A single arginine lies among the largely nonpolar strands and loops of the site examined here, on a bacterial clan AA aspartic protease. All structures and effects on binding came from evaluating computer models of the interface, not from measurement.

Target sequence: MGTTRVTVTLRVPGTTEPSFEADFIVDTGATDCVAPASRLGAIGVHPVGKMTYQLADGSLHEYEVGIVQIEFMGEITAGRVVFGPETMEPILGVTALESVGITVDPVRRTLHRVPALPLRRVDAVAPLGA

Starting 90-residue minibinder: MKKKSEDEILYRFQKALFVFFDEIREKGNIKLLRKIMNPDALKEIYEKLKENVGANIDPKVVIETLAEVFEALAGNISIEKLLEKFEKLQ

A model of the two together, with the target as the first chain:
């Protein structure tokens, strides 16, 4: 299976430590990044609001969100993060990719076993960098 | 030692950043979005706010500071509208 992963480090914007570093699944069907809620809390990220996301089965769910500094592939940016379930692998979403000008091959979008239900907004498959 | 902790200041700062960045993203201003995603600028703002610790950091001051640092937005986004979004965000 051709799941794309990249090492990502999350921090509270403007800080160096503490941080959360893991291999994130690159998922252009997800608008925002997702990370386990306990890990975000441990590095000082606060839930500041809620947003509604559509899951792959079409159902709507509301999740707490925050703002993070995002470092990957030698780039540093910031963006929204979803406070996700503890068992879900972290996801690097399309808005982070767009903010650093990294494009992804849209032909490789497939739903597979883990994670089965990525969080996304309606503008999936739009060209990055738009 | 923790009645008005660094956590409360971090929360208010993070909430103001969220509102600010969300508004810029909503308007589709990718050029400005890339400019404000500069970690050196965010670190400078955070350090300035942290030095003014304790207290009841006024959300208006935070939002005005962000708007001043990222000058391209000052003419296109109402500080009052951002404050309303800040207070509605739950």
């Amino acid at each position: 299976m051709g799941t794309t992963r990249v090492t990502v480090t999350l921090r509270v914007p403007g800080t160096t430590e503490p941080s959360f570093e893991a291999d994130f699944i690159v998922d252009t069907g997800a608008t925002d990044c997702v990370a386990p809620a306990s890990r975000l809390g441990a590095i000082g990220v606060h839930p500041v609001g809620k947003m509604t996301y559509q899951l792959a089965d079409g159902s709507l769910h509301e999740y707490e969100v925050g703002i993070v500094q995002i470092e990957f592939m030698g780039e540093i940016t910031a963006g929204r993060v979803v406070f996700g379930p503890e068992t879900m692998e972290p996801i690097l979403g399309v808005t982070a990719l767009e903010s650093v000008g990294i494009t992804v091959d849209p032909v490789r979008r497939t739903l597979h076993r883990v994670p089965a239900l990525p969080l996304r907004r309606v503008d999936a498959v739009a060209p990055l960098g738009a | 030692m923790k009645k008005k902790s660094e956590d409360e200041i971090l929360y208010r700062f993070q909430k103001a950043l969220f509102v600010f960045f969300d508004e810029i993203r909503e308007k589709g201003n990718i050029k400005l979005l890339r400019k404000i995603m500069n970690p050196d600028a965010l670190k400078e703002i955070y350090e300035k706010l942290k030095e003014n610790v304790g207290a009841n950091i006024d959300p208006k001051v935070v939002i005005e500071t962000l708007a001043e640092v990222f000058e391209a937005l000052a003419g296109n986004i109402s500080i009052e509208k951002l404050l309303e979004k800040f207070e509605k965000l739950q």

The binder initially laid helix 1 across the site, with Q14 at the target's G44–H46 loop, F18 and F21 on its strands, and D22 paired with that arginine, R80. Each variant was made from the running best and compared with it.

## Variant 1

L10S with L42F was predicted to be harmless. In binder helix 1, L10 had grazed target V12 and H46, and serine similarly grazed G44 and H46. In helix 3, F42 kept leucine's packing on target P13 and added G14, without evident benefit. The starting design remained the running best.

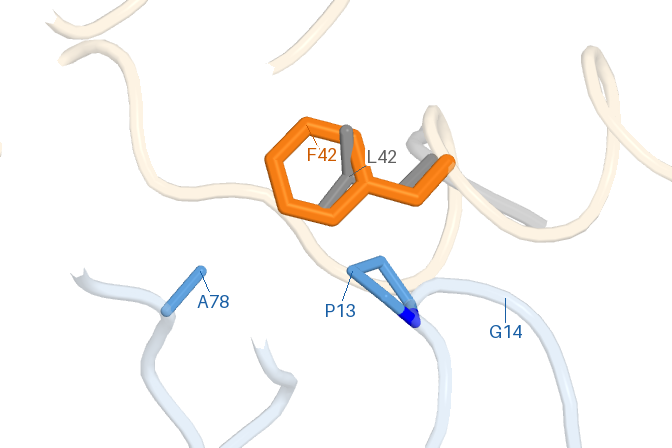
L42F near target P13, G14 and A78, with the old side chain gray, the new one orange and target residues blue. Each close-up shows one of several predicted models, with close polar atoms joined by dashes; the text goes by what most predictions agree on, which may be fewer bonds.

## Variant 2

Q90F lowered predicted affinity. The binder's terminal glutamine had lightly touched target V48, G49 and K50, whereas phenylalanine found no stable partner. Neighboring binder L89 also lost target G49. Salt bridges appeared elsewhere, but binder R25 came near the like-charged target R80. The change was discarded.

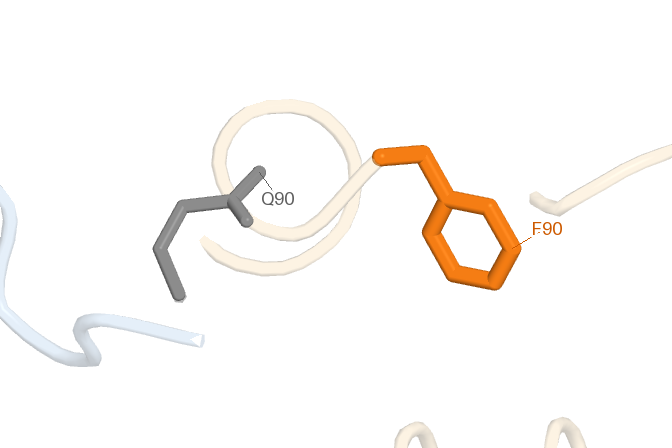
Q90F, with the old binder laid onto the new pose and no target residue close enough to draw.

## Variant 3

L17P with L89F was predicted to be very harmful and was rejected. Binder L17 had packed on target P13, and L89, in the terminal loop, on V48 and G49. The variant had no reliable pose. Proline lacks a backbone NH and may have disrupted helix 1, although its effect was not isolated.

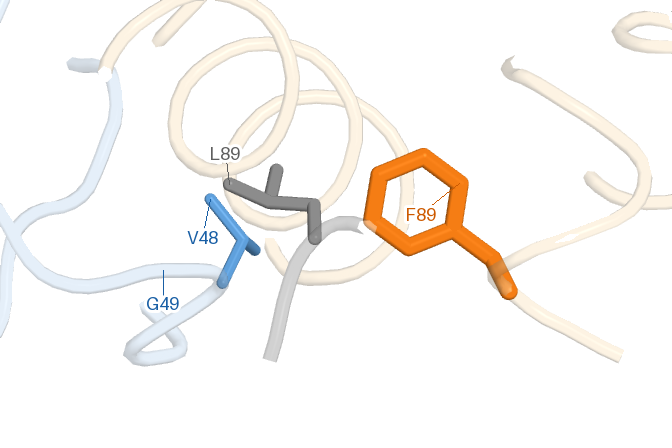
L89F near target V48 and G49, with the variant laid onto the earlier design's pose.

## Variant 4

With M37K, predicted affinity was lower. Methionine in binder helix 2 had packed on target T77 and A78; lysine made no lasting contact, and the pose shifted. A charged tip probably suited this uncharged stretch of strand poorly. Methionine stayed.

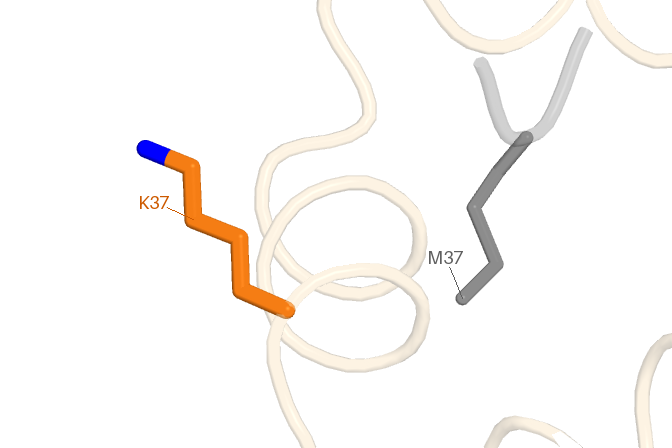
M37K, with the old binder laid onto the new pose and no target residue within drawing range.

## Variant 5

Q14V with R25H, both in helix 1, gave far lower predicted affinity and was dropped. Binder Q14 had hydrogen-bonded to the backbone of target G44 and H46 while packing on V45, H46 and I67; R25 had rested on target T95. No dependable pose emerged. Valine's side chain cannot form those hydrogen bonds, a plausible but unisolated cause.

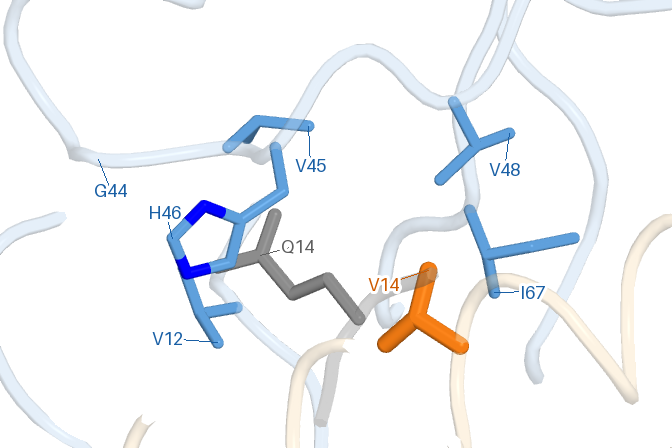
Q14V near target V12, G44, V45, H46, V48 and I67.

## Variant 6

The charge reversal K15E in helix 1 was predicted to be harmful. Both side chains packed on target V48. However, binder L89 lost target V48 and G49, while L17 gained I67. The cost may therefore have been indirect, and lysine was retained.

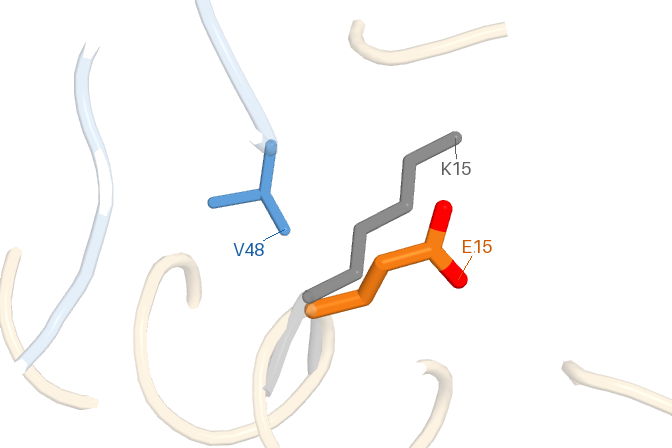
K15E beside target V48.

## Variant 7

Predicted affinity fell sharply with D7E and Q14E, and neither was kept. Binder D7, early in helix 1, had only brushed target H46. The variant could not be placed with confidence. Glutamate matches glutamine in size but cannot donate hydrogen bonds when charged, so it may have been incompatible with the backbone carbonyls of the target loop.

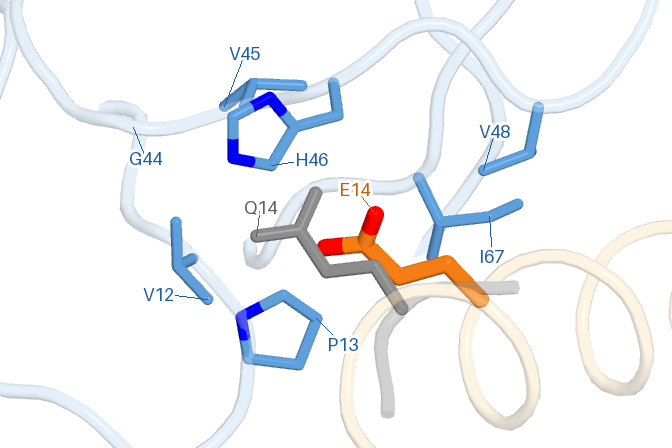
Q14E near target V12, P13, G44, V45, H46, V48 and I67.

## Variant 8

Y11Q left predicted affinity essentially unchanged. Tyrosine in binder helix 1 had covered target H46 and V48, while glutamine reached only H46, and binder R25 moved near target R80. The aromatic ring thus appeared dispensable, but the running best was not replaced.

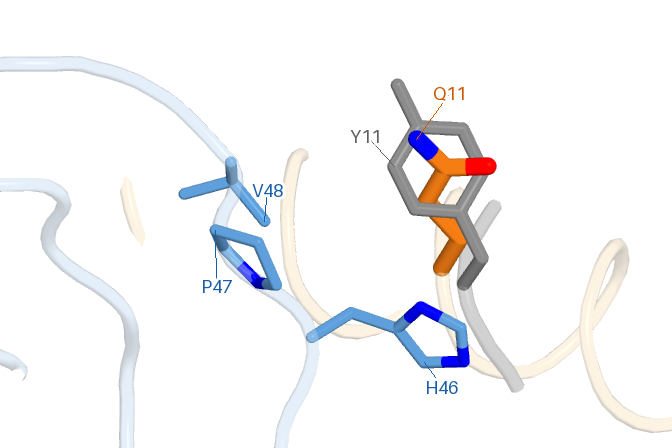
Y11Q near target H46, P47 and V48.

## Variant 9

L10F with D22Y, both in helix 1, was predicted to be strongly harmful and was discarded. No convincing pose was obtained. Tyrosine could not reproduce binder D22's salt bridge with target R80, and phenylalanine added bulk where L10 had scarcely met target V12 and H46. Either could have been responsible.

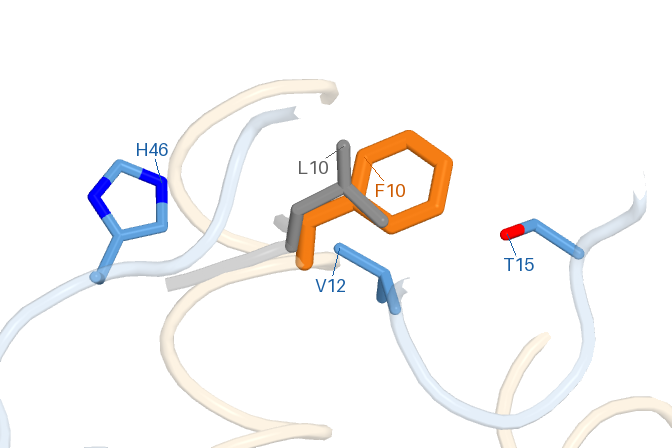
L10F near target V12, T15 and H46.

## Variant 10

F18I with L89S reduced predicted affinity. Binder F18 had spanned target V48, V65, G66, I67 and R80; the smaller isoleucine kept all but I67. Serine gave up L89's packing on target V48 and G49. Reduced nonpolar coverage at either position could explain the result, and both changes were dropped.

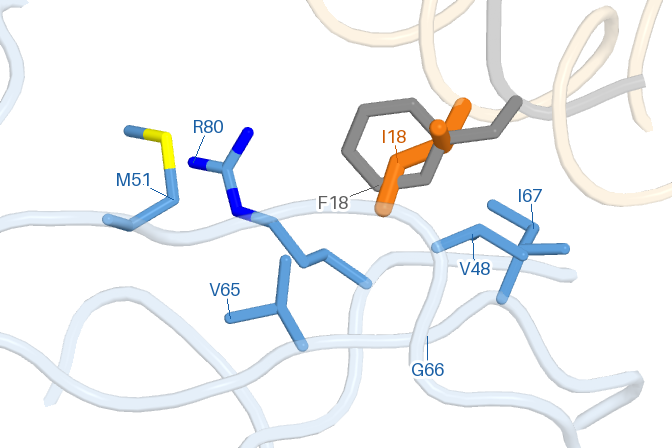
F18I near target V48, M51, V65, G66, I67 and R80.

## Variant 11

M37Q with L73E gave higher predicted affinity. Binder Q37 gave up methionine's contact with target T77 but still packed on A78 and now hydrogen-bonded to its backbone. Binder loop position 73 had no steady contact before or after, making the neutral amide the likelier contributor. Elsewhere, binder L17 gained target I67, and R25 left target T95 to pair with D32, close to R80. This variant became the running best.

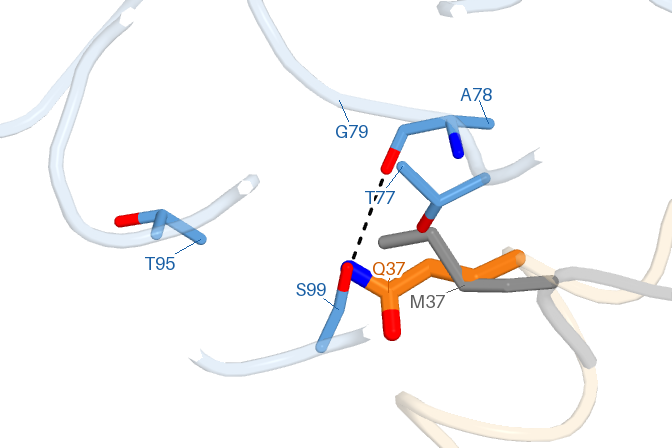
M37Q near target T77, A78, G79, T95 and S99.

## Variant 12

L10N was predicted to be helpful and was carried forward. Binder L10 had no persistent contact in the running best, whereas asparagine packed on target V12. Binder F18 also gained target M51, although Q14 lost I67. Because no new hydrogen bond appeared, the benefit may have reflected a small adjustment in the seating of helix 1.

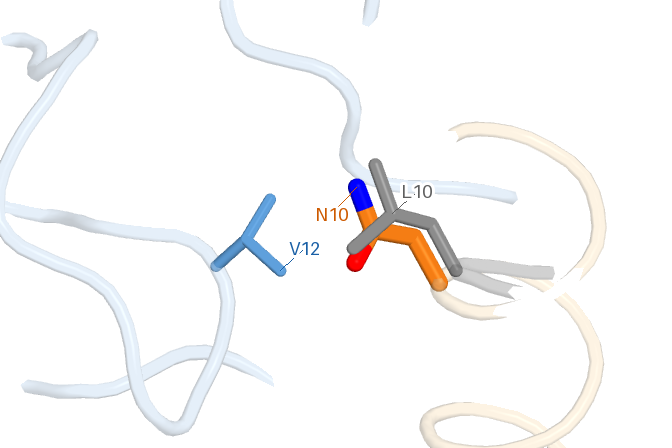
L10N beside target V12.

## Variant 13

For D7T with Q37S, predicted affinity was lower. Binder D7 by then hydrogen-bonded to target H46, which threonine only skimmed. Serine packed on target T77 and A78 but bonded to T77 instead of the A78 backbone, perhaps because it was too short. Amid other shifts, binder Y46 lost target G14 and T15. The cause could not be assigned, and neither change was kept.

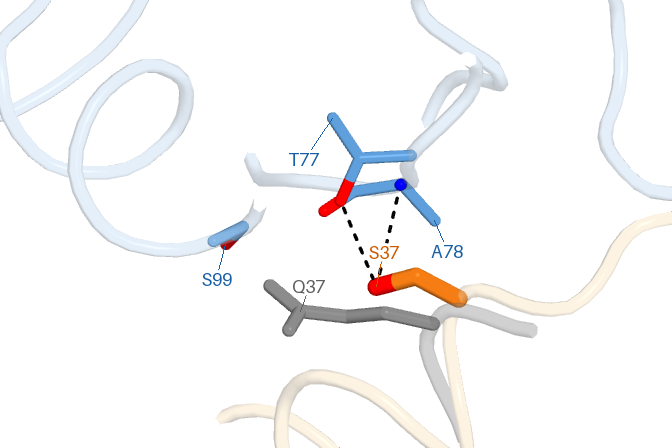
Q37S near target T77, A78 and S99.

## Variant 14

R25E with N76G raised predicted affinity. Binder R25 had paired with target D32 but sat near the positive R80. Glutamate instead formed a salt bridge with R80, plausibly turning repulsion into attraction. Binder loop position 76 stayed off the interface, though an indirect effect of glycine was not excluded. Both changes entered the running best.

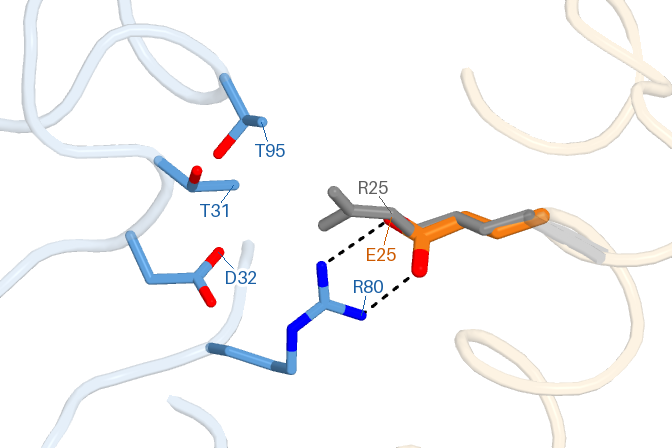
R25E near target T31, D32, R80 and T95.

## Variant 15

F13Y with A41I was predicted to be harmless, but was not adopted. In binder helix 1, tyrosine preserved phenylalanine's packing on target P13 and added a hydrogen bond to its backbone. Position 41 in helix 3 made no stable contact either way. Binder Q37 gained packing on target A78 while R34 lost S99, so gains and losses may have canceled.

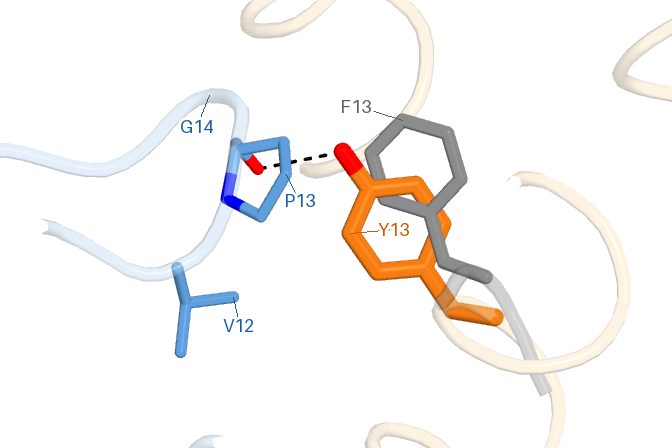
F13Y near target V12, P13 and G14.

## Variant 16

A large drop in predicted affinity followed Q14L with F21N, and the pair was rejected. No credible pose was found. Leucine could not replace binder Q14's hydrogen bonds to the target G44 and H46 backbone. Asparagine removed the helix 1 ring that had covered target I67, A78 and G79. Either loss could have mattered.

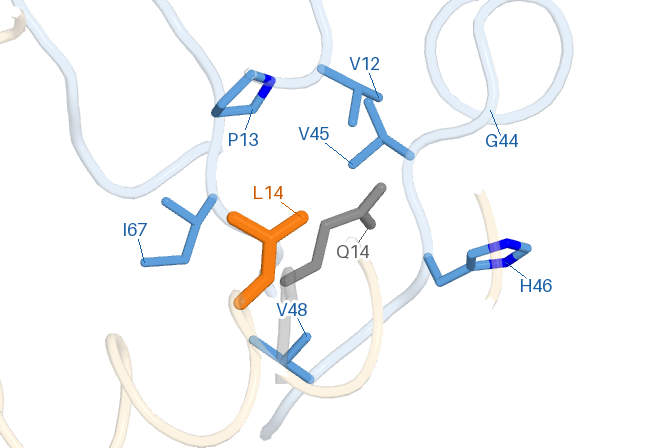
Q14L near target V12, P13, G44, V45, H46, V48 and I67.

## Variant 17

E25Y with L42M was predicted to be harmful. Binder Y25 packed on target R80 but lacked the charge for glutamate's salt bridge. Flexible M42 only brushed target P13, G14, Q69 and A78, where leucine had packed on P13. Both plausibly contributed, and the running best was retained.

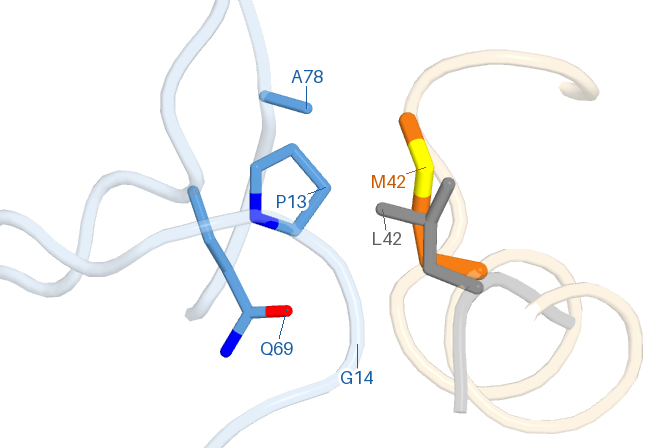
L42M near target P13, G14, Q69 and A78.

## Final design and target preferences

Variant 14 was the best overall, carrying L10N, R25E, M37Q, L73E and N76G. Its predicted affinity was far higher than the starting design's, and its interface was modeled with confidence.

Final sequence: MKKKSEDEINYRFQKALFVFFDEIEEKGNIKLLRKIQNPDALKEIYEKLKENVGANIDPKVVIETLAEVFEAEAGGISIEKLLEKFEKLQ

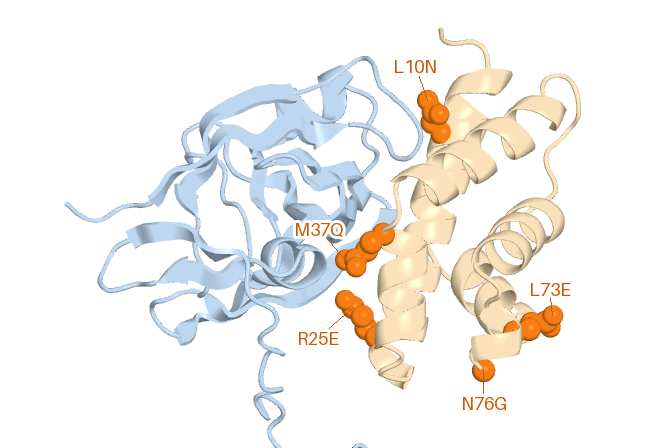
The final complex, with the target pale blue, the binder pale orange and side chains differing from the start as orange spheres.

The predictions favored a nonpolar core: binder F18 and F21 over the target strands around V48, V65, I67 and A78, with F13, L17 and L42 around target P13. Position 13 also appeared to accept tyrosine, position 42 phenylalanine and position 11 glutamine.

Around this core, the models favored neutral amides facing target backbone, with binder Q14 at G44 and H46, and Q37 at A78. Every replacement of Q14 gave much lower predicted affinity, although each came with a second change. The best design also placed an acid, E25, against target R80 and another, D7, against H46, and asparagine was preferred to leucine at binder position 10.

Single changes argued against lysine at binder position 37, glutamate at 15 and phenylalanine at 90. Less directly, the predictions disfavored proline within helix 1, smaller side chains at 18 and 21, serine at 37, and the loss of an acidic partner for target R80.